The starting design was an 88-residue helical minibinder modelled against NADH-quinone oxidoreductase subunit E from Pseudomonadota.

Target sequence: MSTLLSKEIKLEIDHWIKKYPKDKAQSALLPALHIIQNHSQYNYITKQDMRELAAYLDIPEVSVEAVATFYSMYNLKKTGVNQIGVCTNISCMLRGSEQIMEHIEKKLKINVNQTTSDGNFTLKEVECLGACVGAPMLHINDQYYENLTLTKVDNLLEEFKKNHANK

Starting binder: SSELRERYVEIKREAAELARKGGSASEEELRELMDFMEELFYEVVEEGDQEFIFLVFELLFEFVLRYGGNEEFEERFLEIFEAFLERQ

The binder's first helix lay against the target loop carrying Leu129 and Ala131. Its third helix covered a largely hydrophobic patch around target Leu30, Pro31, His34 and Met73, and its fourth ran along target His15, Trp16, Lys19 and Tyr20.

All structures and outcomes here were predicted by computation, and none was tested in the laboratory. Each mutant of the binder was compared with the parent sequence, the best design up to that point.

## Mutant 1: L65Q+R66H

Binder Leu65 rested against target Trp16 and His34, while Arg66 formed a salt bridge with target Asp142. Replacing both was predicted to weaken binding. The mutant could not be placed reliably on the target. Losing either a hydrophobic contact or a charge pair could have been responsible.

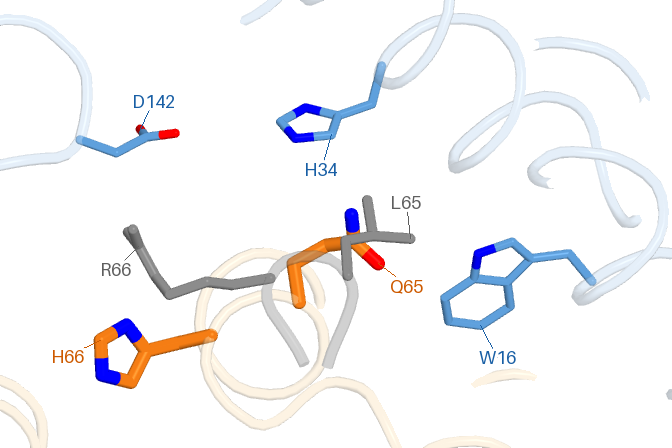
L65Q+R66H beside target Trp16, His34 and Asp142, with old side chains in gray, new ones in orange and target residues in blue. In every panel, a dashed line is a polar contact in that particular model; the discussion ignores those that don't recur across predictions.

## Mutant 2: E17I+F77L

Binder Glu17 had no lasting contact with the target, whereas Phe77 leaned on target Trp16. The mutant ranked about level with the parent sequence and was not kept. Ile17 also stayed clear of the target, and Leu77 still met target Trp16, suggesting that this contact did not require an aromatic ring.

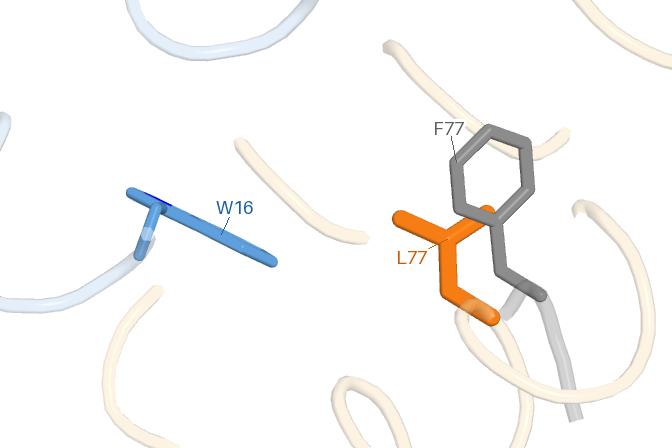
F77L beside target Trp16.

## Mutant 3: L55F+E58P

In the third helix, binder Leu55 grazed target Glu127 and Glu58 lay against target Met73. This pair of edits ranked lower, and no dependable pose emerged. Proline lacks a backbone amide hydrogen and may have distorted the helix, although the bulkier Phe55 could also have contributed.

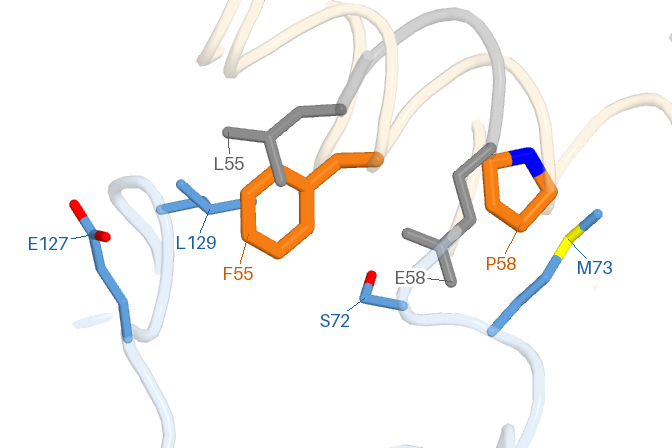
L55F+E58P with target Ser72, Met73, Glu127 and Leu129.

## Mutant 4: Y8L+F61W

Binder Tyr8 touched target Leu129, and Phe61 sat among target Leu30, Pro31, His34 and Met73. Predicted binding weakened with the two edits. The mutant's placement was uncertain, so crowding by the larger tryptophan was only one possibility, alongside the loss of the tyrosine ring.

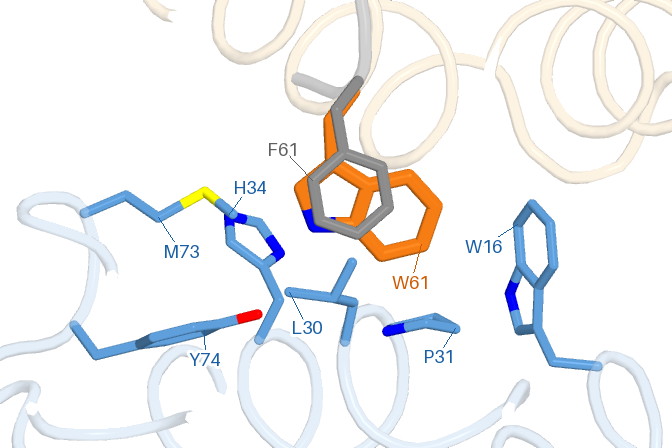
F61W laid onto the parent sequence's pose, with target Trp16, Leu30, Pro31, His34, Met73 and Tyr74.

## Mutant 5: V9A+F61M

These edits replaced binder Val9, which contacted target Ala131, and Phe61 in the hydrophobic patch. The ranking hardly moved, and the parent sequence stayed. Ala9 only brushed target Cys128 and Ala131, while Met61 held target Leu30, Pro31 and Met73 but lost His34. A flexible, nonpolar side chain apparently could do much of the ring's work.

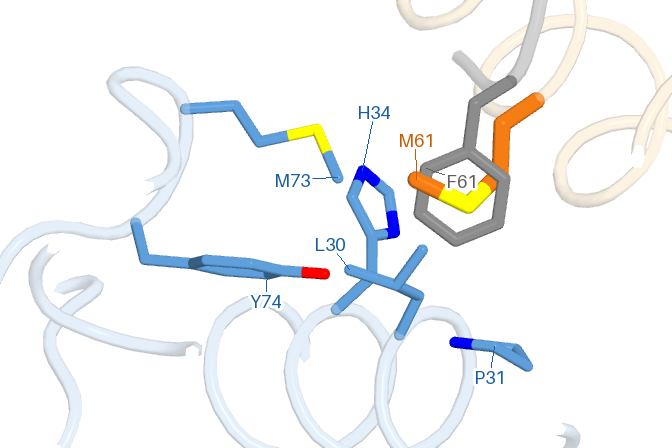
F61M with target Leu30, Pro31, His34, Met73 and Tyr74.

## Mutant 6: F61H

Here binder Phe61, on target Leu30, Pro31, His34 and Met73, was changed alone. Histidine was predicted to weaken binding and gave no trustworthy pose. Since methionine had been tolerated, the patch probably depended more on hydrophobicity than on a ring shape.

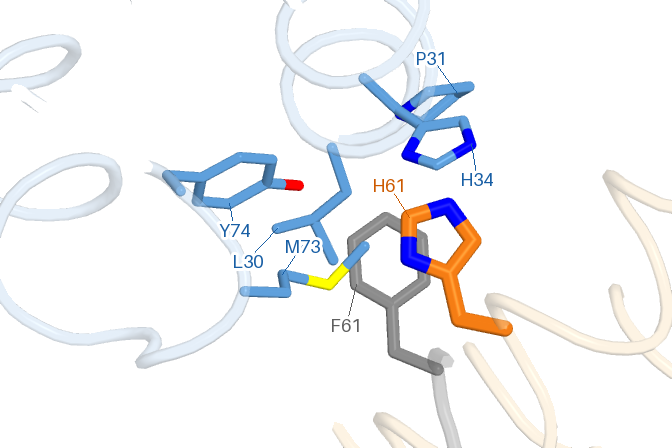
F61H with target Leu30, Pro31, His34, Met73 and Tyr74.

## Mutant 7: V9I+F81H

Binder Val9 met target Ala131, and Phe81 lay on target Tyr20 and Leu30. The mutant ranked higher and became the parent sequence. Ile9 reached target Leu129 as well as Ala131. His81 kept the old ring's contacts, added target Ser27 and hydrogen-bonded to target Tyr20. The extra nonpolar surface, the new polar interaction or both may have helped.

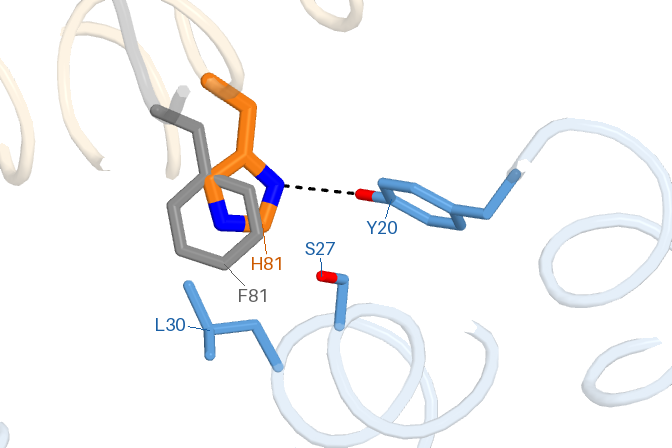
F81H with target Tyr20, Ser27 and Leu30.

## Mutant 8: F57Y

This edit added a hydroxyl to binder Phe57, which pressed against target Leu30. The result ranked lower. Tyr57 only skimmed target Leu30 and Met73, perhaps because its hydroxyl was costly to accommodate among nonpolar side chains.

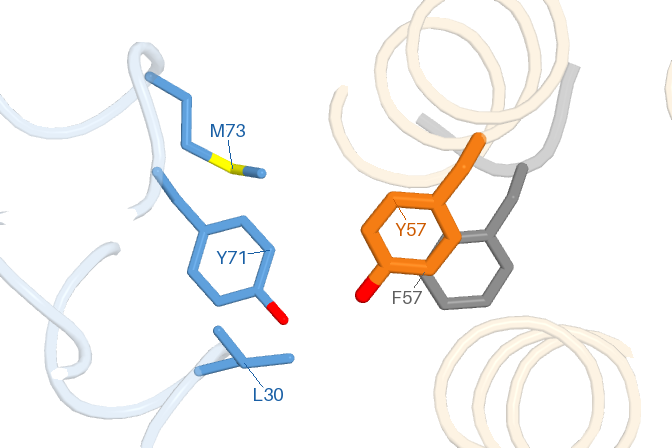
F57Y with target Leu30, Tyr71 and Met73.

## Mutant 9: E75K+L78H

Binder Glu75 lay just within reach of target Lys19, and Leu78 was seated against target Lys19 and Tyr20. Together the edits were predicted to weaken binding greatly. No reliable pose was available to show why. Lys75 may have repelled the target lysine, and His78 may have been too polar for leucine's place.

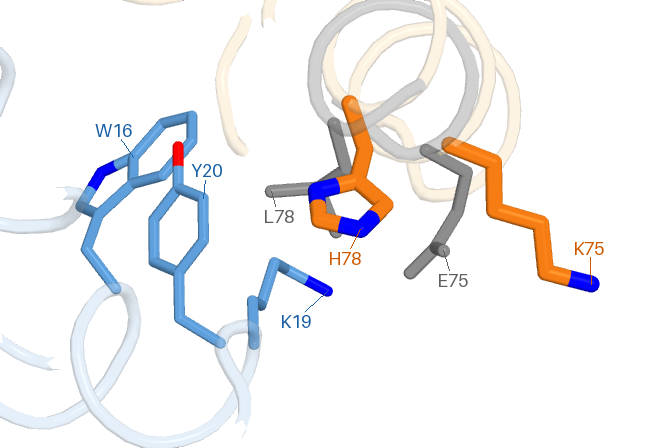
E75K+L78H with target Trp16, Lys19 and Tyr20.

## Mutant 10: F57M+F61W

In the parent sequence, binder Phe57 contacted target Leu30, and Phe61 covered target Leu30, Pro31 and Met73. Exchanging both lowered the ranking. Met57 merely grazed target Tyr71. Trp61 added contact with target Trp16 and a hydrogen bond to target Tyr74, but binder Leu65 and Phe77 both came off Trp16. The large indole may have gained contacts at its neighbours' expense, though neither edit was tested alone.

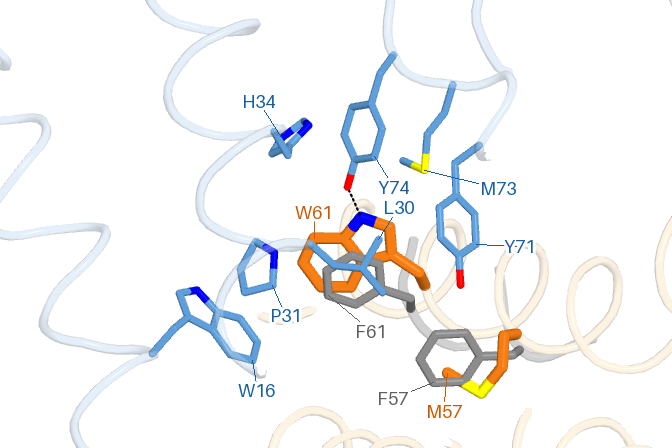
F57M+F61W with target Trp16, Leu30, Pro31, His34, Tyr71, Met73 and Tyr74.

## Mutant 11: I9Y

Binder Ile9 rested on target Leu129 and Ala131. Tyrosine left predicted binding essentially unchanged and was not carried forward. It instead met target Met137 and Tyr144 and hydrogen-bonded to target Glu146, apparently trading one set of contacts for another of similar worth.

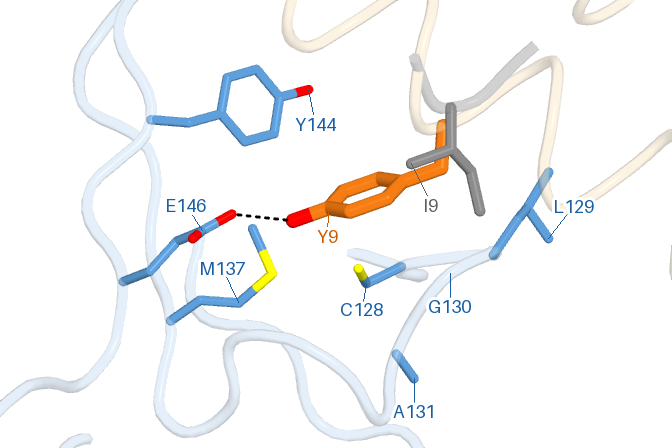
I9Y with target Cys128, Leu129, Gly130, Ala131, Met137, Tyr144 and Glu146.

## Mutant 12: R13K+F57Y

Binder Arg13 formed a salt bridge with target Glu146, while Phe57 touched target Leu30. This mutant ranked below the parent sequence. Lys13 preserved the bridge, but Tyr57 scarcely reached target Leu30, and binder His81 lost its hydrogen bond to target Tyr20. F57Y had already ranked lower alone, making it the likelier cause.

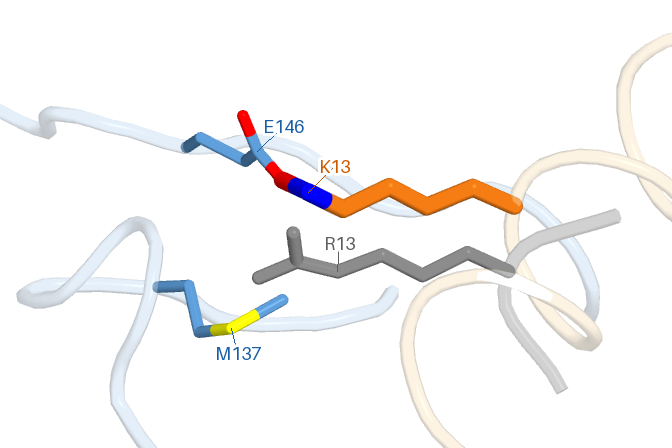
R13K with target Met137 and Glu146.

## Mutant 13: L78V

Binder Leu78, against target Lys19 and Tyr20, was shortened to valine. The edit was predicted to strengthen binding and joined the parent sequence. Val78 kept the same partners, while binder Leu65 lost its contact with target Trp16. The contacts did not explain the gain.

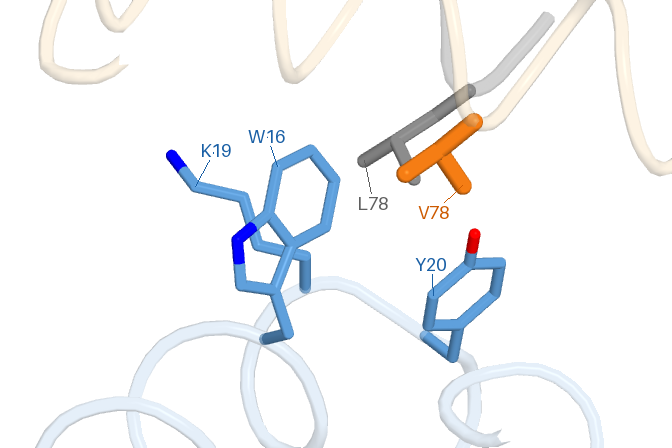
L78V with target Trp16, Lys19 and Tyr20.

## Mutant 14: R5H+F57L

Binder Arg5 brushed target Leu129, and Phe57 now met both target Leu30 and Tyr71. With no clear change in rank, the parent sequence was retained. His5 had no persistent contact, and Leu57 only grazed target Tyr71. Contacts elsewhere were both gained and lost. Looser packing at position 57 thus seemed tolerable here, hinting that tyrosine's drawback had been its hydroxyl.

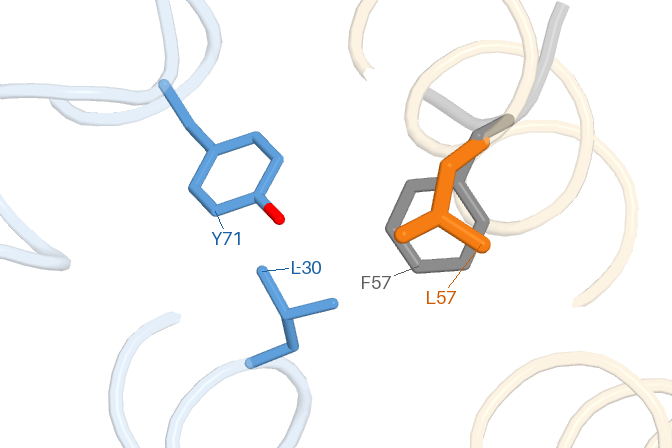
F57L with target Leu30 and Tyr71.

## Mutant 15: L65M+E75D

By this stage binder Leu65 touched only target His34, and Glu75 formed a salt bridge with target Lys19. The mutant ranked higher, and both edits were kept. Met65 spanned target Trp16, Pro31, His34 and Ile35, while Asp75 maintained the bridge. Among other gains, binder Lys12 hydrogen-bonded to target Tyr144. Methionine's longer reach was a plausible reason, but its effect was not separated from that of the shorter acid.

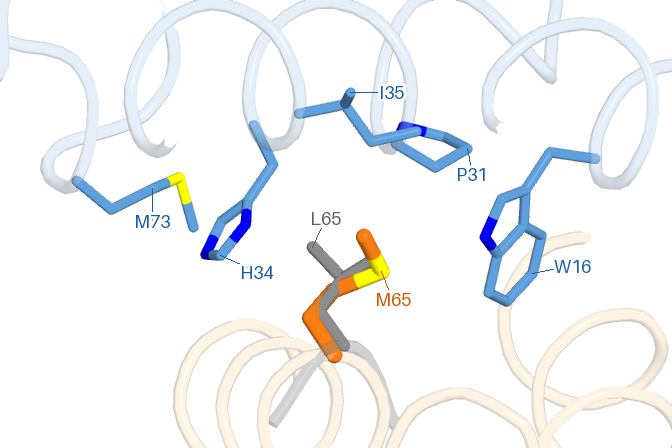
L65M with target Trp16, Pro31, His34, Ile35 and Met73.

## Mutant 16: E71R

This edit reversed the charge of binder Glu71, another salt-bridge partner of target Lys19. Predicted binding stayed about the same, and the edit was not adopted. Arg71 sat close to the like-charged lysine. The binder's nearby Glu74 and Asp75 may have cushioned the change.

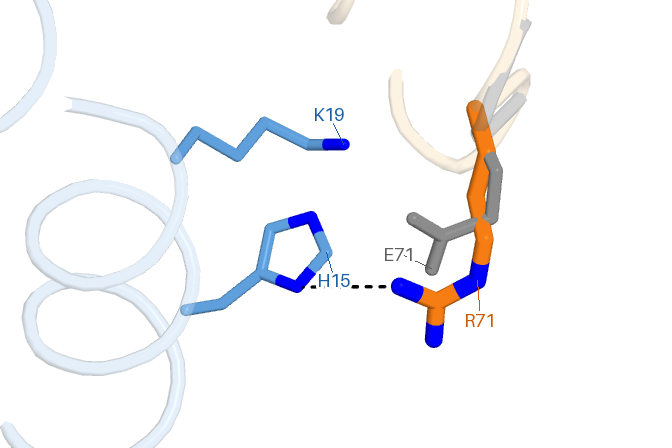
E71R with target His15 and Lys19.

## The final design and what the target favored

The best design was mutant 15, carrying V9I+L65M+E75D+L78V+F81H. It ranked far higher than the starting design, and its interface was predicted with confidence.

Final binder: SSELRERYIEIKREAAELARKGGSASEEELRELMDFMEELFYEVVEEGDQEFIFLVFELLFEFVMRYGGNEEFEDRFVEIHEAFLERQ

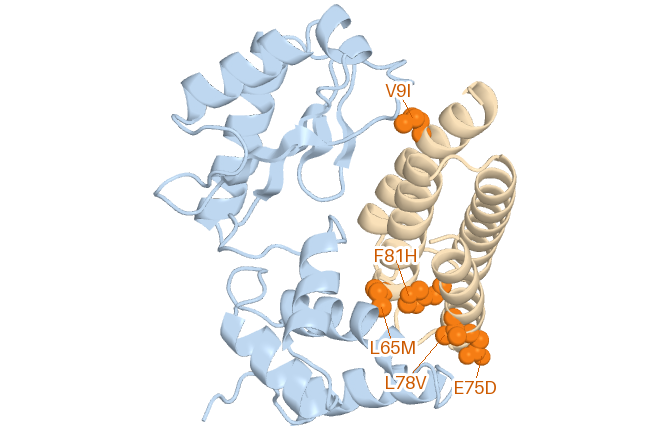
The final complex, with the target in pale blue, the binder in pale orange and side chains that differ from the start as orange spheres.

The predictions favored a nonpolar centre, with binder Phe57, Phe61 and Met65 covering target Trp16, Leu30, Pro31, His34, Ile35, Tyr71 and Met73. Leucine at 57 and methionine at 61 were tolerated in paired edits. Tyrosine at 57 and histidine at 61 ranked lower alone, as did pairs containing tryptophan at 61, glutamine at 65 or proline at 58. In the final model, binder Glu58 hydrogen-bonded to target Ser72, a further reason to retain it.

Along the binder's fourth helix, the favored arrangement put a small hydrophobic residue at 78, a histidine at 81 hydrogen-bonded to target Tyr20, and acids around target Lys19. The acid at 71 was dispensable, whereas lysine at 75 together with histidine at 78 was strongly disfavored. The first helix appeared more permissive at position 9, where the best design used isoleucine, with binder Lys12 and Arg13 supplying polar partners for target Tyr144 and Glu146.